Designing a minibinder for MraZ

The target is the transcriptional regulator MraZ from Planctomycetota: MAIFTGKHLHTIDEKNRLAIPSSIRKCIDEEKEGKGFYITPGMDKCLALYSPLHFEETSTKVSEPMFTNKKARTFQRLFFSMSFGVVTCDKQGRIIIPQQHKDYAGLKRDVIIVGVMDKIEIWDSQCWNEFEADNSQNFESDAEDLFRLGSVPSP

The starting binder: HNLTPAEKREKFRQKIIRYYERLRDKYIKLIEAYAKKDTDDAKKALKLVEQHIEELKDDPNVNNSDMITNFLNAFNFFIKLKEKLSQ

Backbone model:
Amino acid sequence: MAIFTGKHLHTIDEKNRLAIPSSIRKCIDEEKEGKGFYITPGMDKCLALYSPLHFEETSTKVSEPMFTNKKARTFQRLFFSMSFGVVTCDKQGRIIIPQQHKDYAGLKRDVIIVGVMDKIEIWDSQCWNEFEADNSQNFESDAEDLFRLGSVPSP
Amino acid sequence: HNLTPAEKREKFRQKIIRYYERLRDKYIKLIEAYAKKDTDDAKKALKLVEQHIEELKDDPNVNNSDMITNFLNAFNFFIKLKEKLSQ
Repeated sequence: MAIFTGKHLHTIDEKNRLAIPSSIRKCIDEEKEGKGFYITPGMDKCLALYSPLHFEETSTKVSEPMFTNKKARTFQRLFFSMSFGVVTCDKQGRIIIPQQHKDYAGLKRDVIIVGVMDKIEIWDSQCWNEFEADNSQNFESDAEDLFRLGSVPSP
Repeated sequence: HNLTPAEKREKFRQKIIRYYERLRDKYIKLIEAYAKKDTDDAKKALKLVEQHIEELKDDPNVNNSDMITNFLNAFNFFIKLKEKLSQ
């Protein structure tokens, strides 16, 4: 599976096109993962991009049967009703972002494309800067909480 | 505080390095614990964590906010991988 990192400042043009960085596109083995991306709502005010293989895996987790949690059902409906794919890059490496997805994530002209290990997210630049500042402010507390959750099982 | 802004940033960078080293150790233990399963994604993530540690140690001007975000992403991915491998 491709691993994505880093952040890339980009713009959405007047035709709703967004260039996907070549460094991201080079990480994808299209034979194993499929060609193009699915665009979905993110867990935050952002969009997520998944390879076809990763979208199938993510969809299975979102689709788990007999899930009675109201918030989980609400996210499930949102996720699948707004999942759009497959979008492919043109010759300049650009994809078209549908207007409903721009509206969901509050995307304007200036966006940040971020690698989040197994997926890519697209954020409005201002929204990302605020999110990143919050992460930095809470870093030690968040890190210690994660270490508590992330214990490796002993035999 | 008696620390200058540069001294505060350096002290914080050293703290970030120590958190990355703890996460590196968790990835190593995860790979060892599940050596009989497919750990390729964990090995790729471990290499990335190690690269970030070296980047932090080699460049005192690295963007700490970027490194914090990268750390949190890599740790959340560790939790996802642990859950997957434990199934």

All structures and binding outcomes here are predictions from modelled interfaces, not measurements.

Is predicted binding to MraZ enhanced by the binder substitutions D41V+A45L? No, it is greatly diminished. Both positions lie in helix 2, where D41 grazes target M1 and A45 grazes target M117. The candidate cannot be placed reliably on the target, so its contacts offer no explanation. The starting design remains the best design so far.

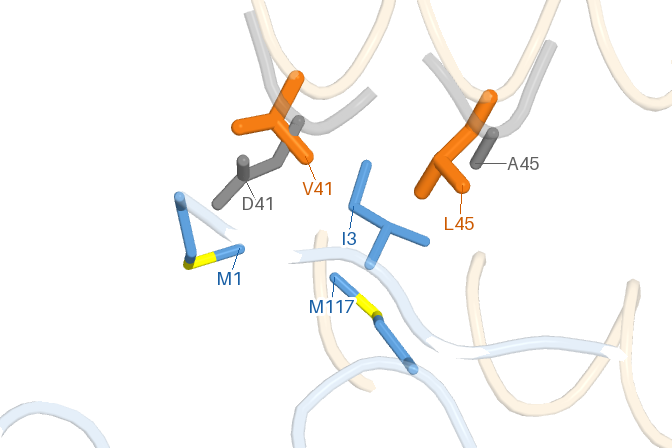
D41V+A45L near target M1, I3 and M117, with old side chains in gray, new ones in orange and target residues in blue. Each close-up shows one of several predicted models, with close polar atoms joined by dashes; the text follows the consensus of the predictions, so the two can differ.

True or false: L30Y+F78V would outperform the best design so far. False, it is predicted to underperform badly, and the model finds no dependable binding arrangement. Neither L30 in helix 1 nor F78 in helix 3 has a consistent target partner beforehand, so lost contacts do not explain the drop. The changes in size might disturb the binder's own packing. Neither is kept.

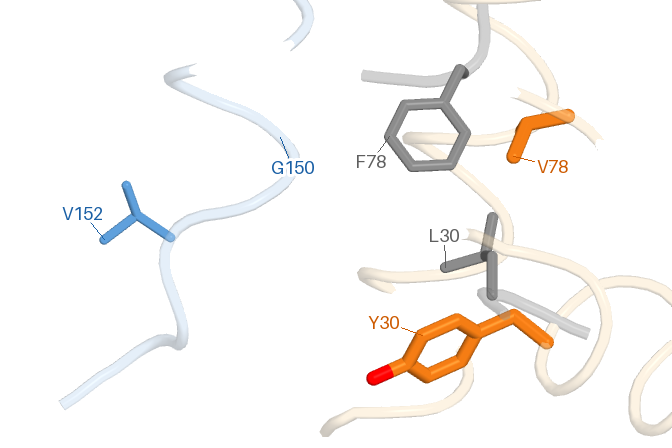
L30Y+F78V with target G150 and V152.

Is L23I+K82M harmful or helpful? Harmful, the prediction suggests, and it is set aside. Position 23 in helix 1 only brushes target F147 with either side chain. In helix 3, K82 lightly touches target G150 and V152, while the uncharged methionine reaches only G150. Such faint differences leave the result unexplained.

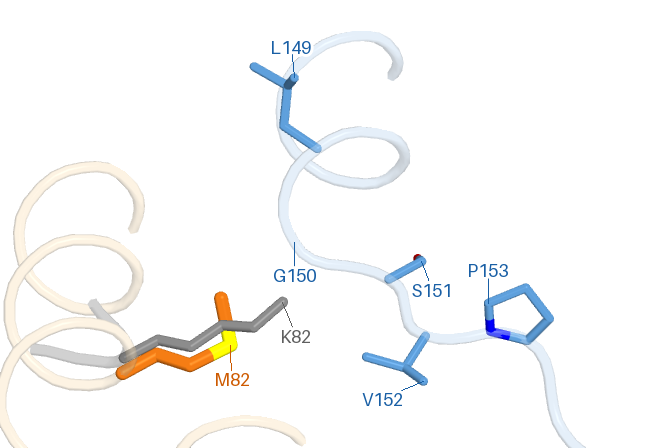
K82M beside the target stretch from L149 to P153.

Does K29D+I68L enhance modelled binding? No, it diminishes it. In helix 3, I68 rests against target N135, S136 and F139, whereas leucine, which branches farther from the backbone, keeps only F139. Binder S65 also loses its hydrogen bond to target S136, and binder L72 leaves target N135. D29 in helix 1 now skims target V152, and binder I79 and K82 engage target L149, but these gains seem not to compensate. The candidate is dropped.

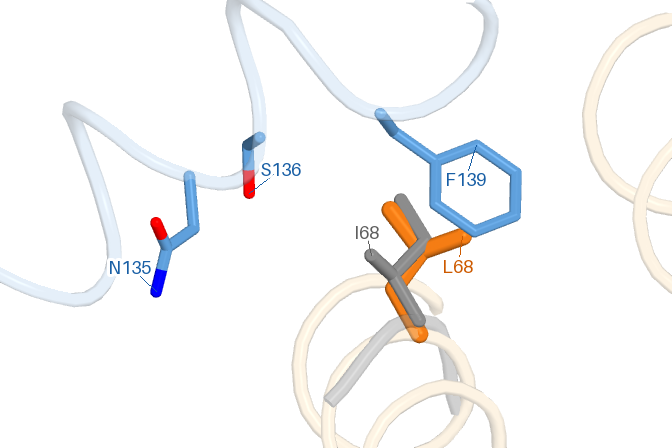
I68L with target N135, S136 and F139.

True or false: R22H+F75L would bind better than the best design so far. False, it is expected to bind far worse and is discarded. R22 in helix 1 forms a salt bridge with target E144 and leans on target F147, while F75 in helix 3 covers target L146 and F147. Smaller side chains may fail to reach these partners, but the new complex is too uncertain to tell.

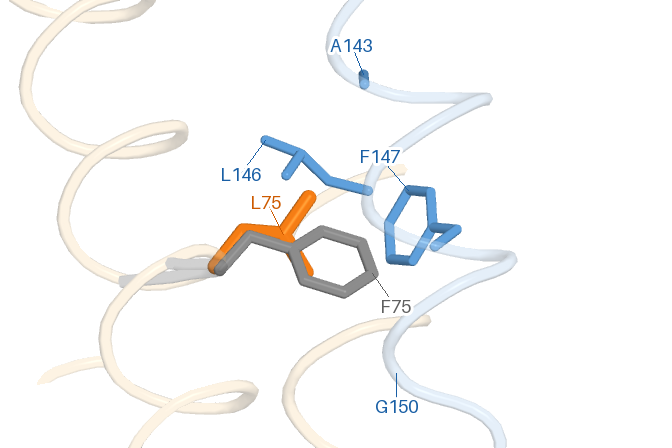
F75L with target A143, L146, F147 and G150.

Does L48V+L72F hurt or help? It helps, according to the model. Valine at position 48 in helix 2 preserves leucine's contacts with target T5 and M117. In helix 3, L72 meets target N135, whereas phenylalanine spreads across target F139, D142, A143 and L146. A broad ring plausibly suits this largely nonpolar helical face, although neither substitution is tested alone. Both are carried forward.

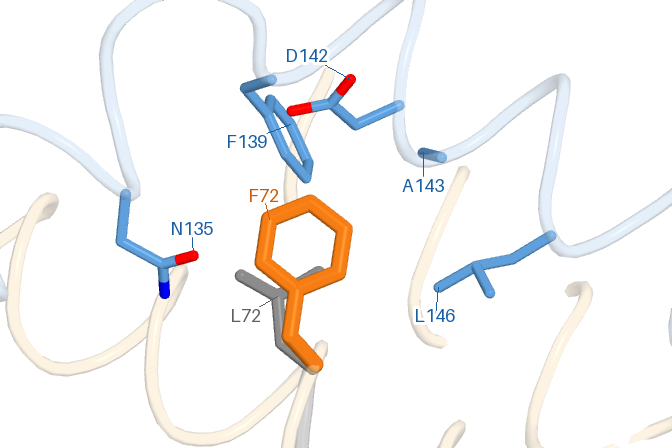
L72F with target N135, F139, D142, A143 and L146.

Is computed binding enhanced by T69Y+F75W? No, it is diminished, and neither helix 3 substitution stays. T69 touches target W128; tyrosine adds target V114, V116 and F131 and a hydrogen bond to target E121. W75 adds target G150 to phenylalanine's partners. Elsewhere, binder L30 gains target V152 and binder F72 loses target A143. The contacts do not readily explain the decline, though the extra bulk may strain the fit.

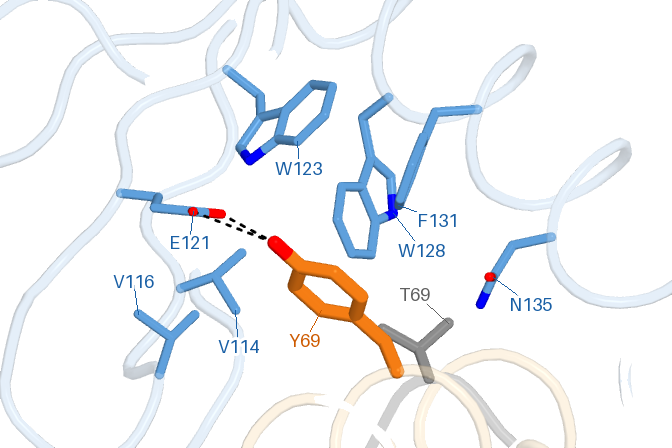
T69Y among target V114, V116, E121, W128 and F131.

True or false: F12Y+Y19N would beat the best design so far. False, its predicted binding is weaker, so it is not adopted. In helix 1, Y19 lies across target F139, E140, A143, E144 and F147 and hydrogen-bonds to E144. The smaller asparagine retains only F139 and F147. Y12 keeps phenylalanine's contact with target F139 and adds a hydrogen bond to the backbone of target S136, perhaps too little to offset the missing ring.

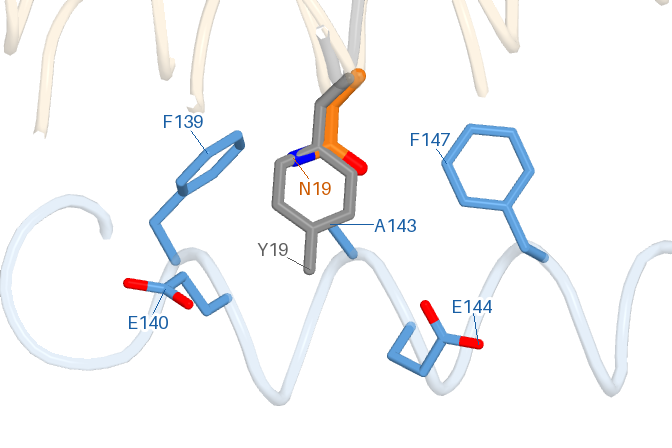
Y19N with target F139, E140, A143, E144 and F147.

Is R22M+K80H harmful or helpful? Very harmful, by prediction. Methionine in helix 1 still touches target F147 but cannot reproduce arginine's salt bridge with target E144. In helix 3, histidine trades lysine's salt bridge with target D118 for a hydrogen bond and packing with target K61. Losing the charge pairs is a likely cause, though their shares cannot be separated. R22 and K80 remain.

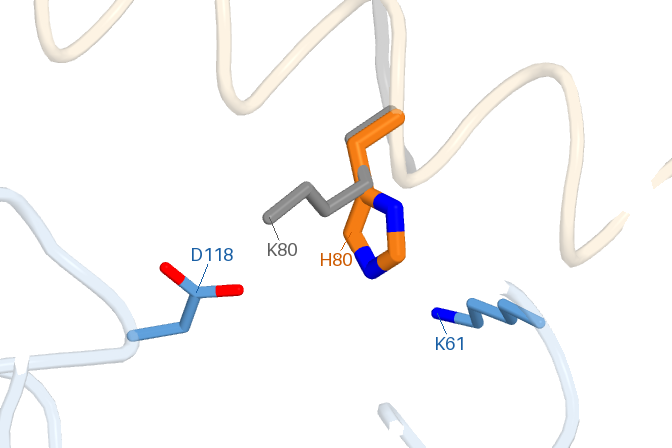
K80H with target K61 and D118.

Does N76L+E83D enhance predicted binding? No, it is essentially unaltered. In helix 3, position 76 gives up a glancing contact with target L146, while position 83 turns a faint touch on target K61 into a salt bridge. Binder D41 loses a hydrogen bond to the backbone of target M1. Gains and losses may cancel, and the best design so far is unchanged.

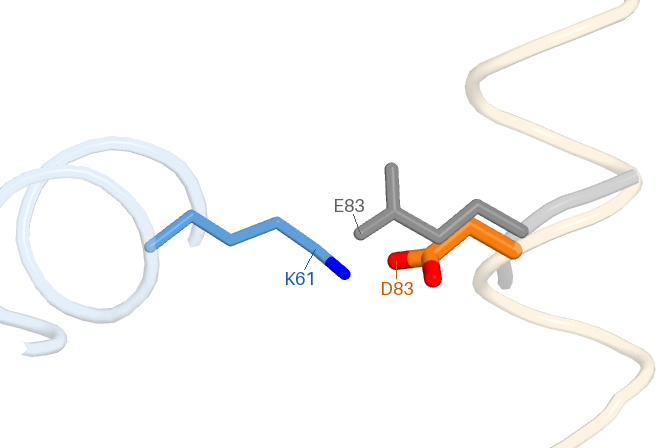
E83D beside target K61.

True or false: R22W+K44M would outperform the best design so far. False, it falls far behind in modelled binding and is rejected. Tryptophan lacks the charge that pairs R22 with target E144. K44 in helix 2 rests on target I3 and hydrogen-bonds to the backbone of target M1, a bond methionine's side chain cannot donate. These losses are plausible causes, but there is no trustworthy complex to inspect.

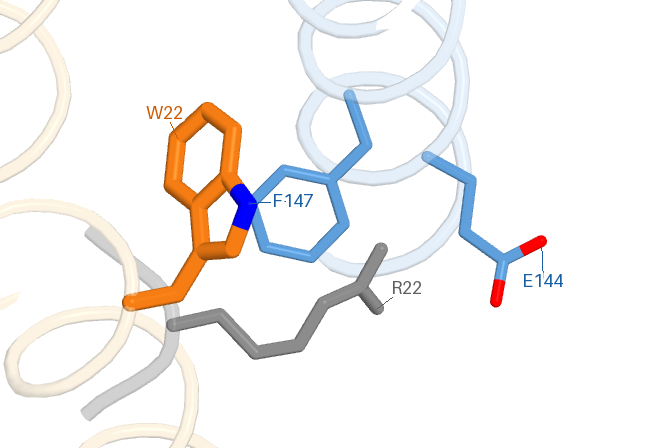
R22W with target E144 and F147.

Does D66T+N70E hurt or help? It helps, the computation indicates. In helix 3, D66 forms a salt bridge with target K7 but sits near the similarly negative target E132. Neutral threonine hydrogen-bonds to both, which probably relieves repulsion. N70 has no regular partner, whereas the longer glutamate hydrogen-bonds to the backbone of target G6. Binder T69 also gains contact with target E132, and binder K80 is no longer close to the positive target K119. Either substitution could drive the gain, and both are kept.

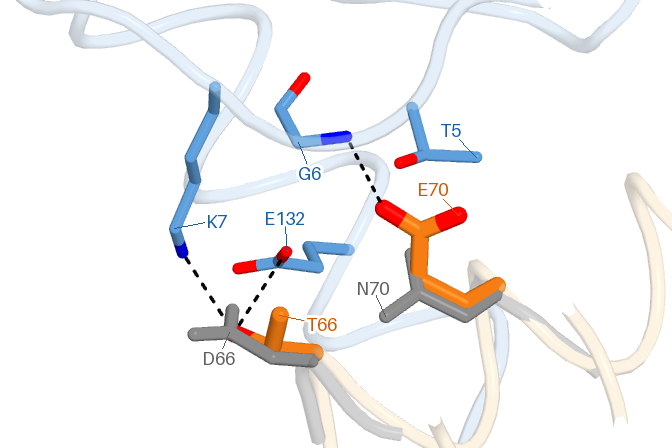
D66T+N70E with target T5, G6, K7 and E132.

Is expected binding enhanced by F12I+F75Y? No, it is diminished. Isoleucine in helix 1 loses the contact between binder F12 and target F139. Y75 in helix 3 still covers target L146 and F147 and adds a hydrogen bond to the L146 backbone. The cost could come from the lost packing or from placing a hydroxyl in nonpolar surroundings. Both phenylalanines stay.

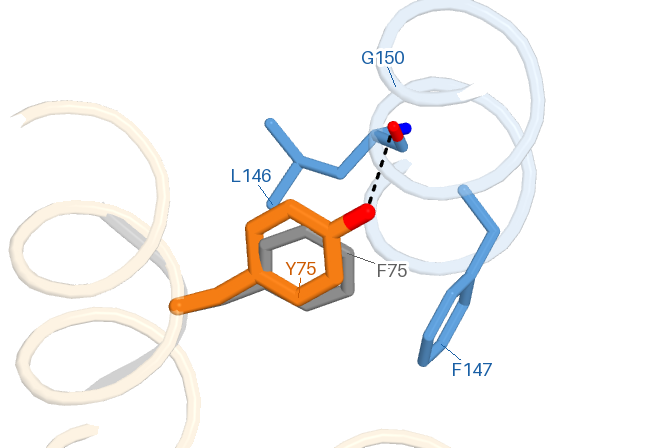
F75Y with target L146, F147 and G150.

True or false: K26I+I79F would bind better than the best design so far. True, it is predicted to, and both substitutions are carried forward. Position 26 in helix 1 touches target F147 before and after. In helix 3, I79 only grazes target L146, whereas phenylalanine settles against target L146, L149 and G150. Binder K29 and F78 also gain contact with target V152, and F78 with target G150. The pair seems to improve coverage where the target's helix gives way to a loop.

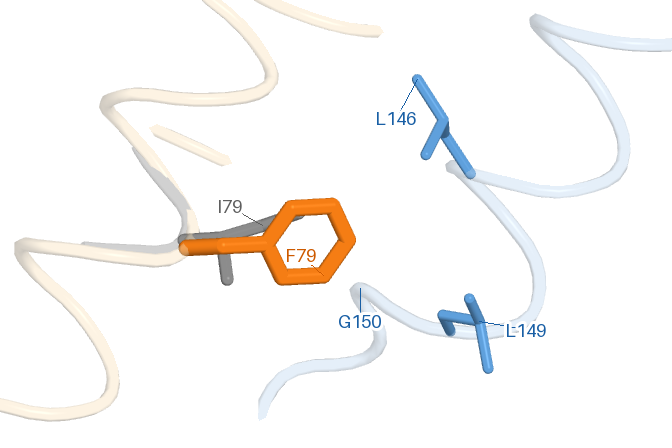
I79F with target L146, L149 and G150.

Is F12M+F79L harmful or helpful? Neither, as far as the prediction shows, so the best design so far stands. Methionine in helix 1 maintains the contact with target F139. L79 in helix 3 keeps target L149 but loses target L146 and G150, while binder K82 gains a hydrogen bond to the L149 backbone, which may compensate.

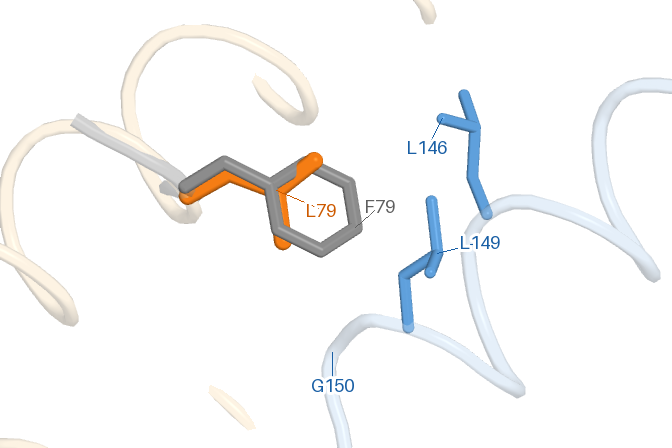
F79L with target L146, L149 and G150.

The best design overall carries K26I+L48V+D66T+N70E+L72F+I79F and is predicted to bind far better than the start, with a confidently modelled interface: HNLTPAEKREKFRQKIIRYYERLRDIYIKLIEAYAKKDTDDAKKALKVVEQHIEELKDDPNVNNSTMITEFFNAFNFFFKLKEKLSQ

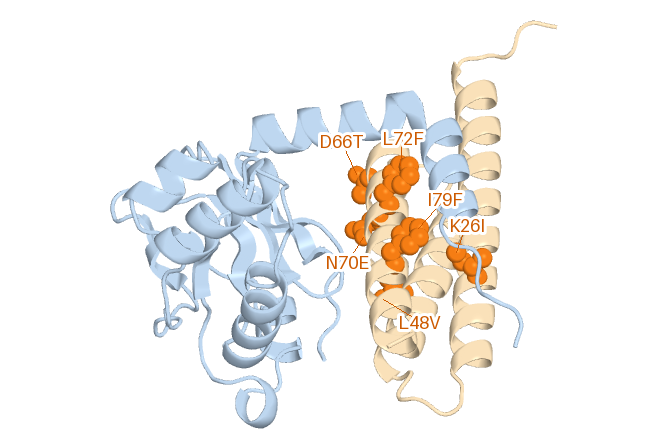
The final complex, with the target in pale blue, the binder in pale orange and side chains that differ from the start as orange spheres.

The predictions favor a binder that covers the target's nonpolar F139, A143, L146 and F147 with aromatic side chains, here binder Y19, F71, F72 and F75, supported by I16, I26 and I68. Binder positions 12 and 79 appear to need hydrophobic side chains that reach target F139 and L149, respectively, but not necessarily rings. Binder V48 and F77 cover another patch around target M117.

Around these patches, the predictions favor positive binder residues R22 and K80 opposite target E144 and D118, a neutral hydrogen-bonding residue at 66 between target K7 and E132, and backbone hydrogen bonds from binder K44 and E70. Because substitutions come in pairs, these preferences are inferences. The predictions argue against shrinking Y19, adding bulk at 69 and 75 together, or replacing R22 or F75, since every candidate that changes either one fares worse, even when it gains contacts.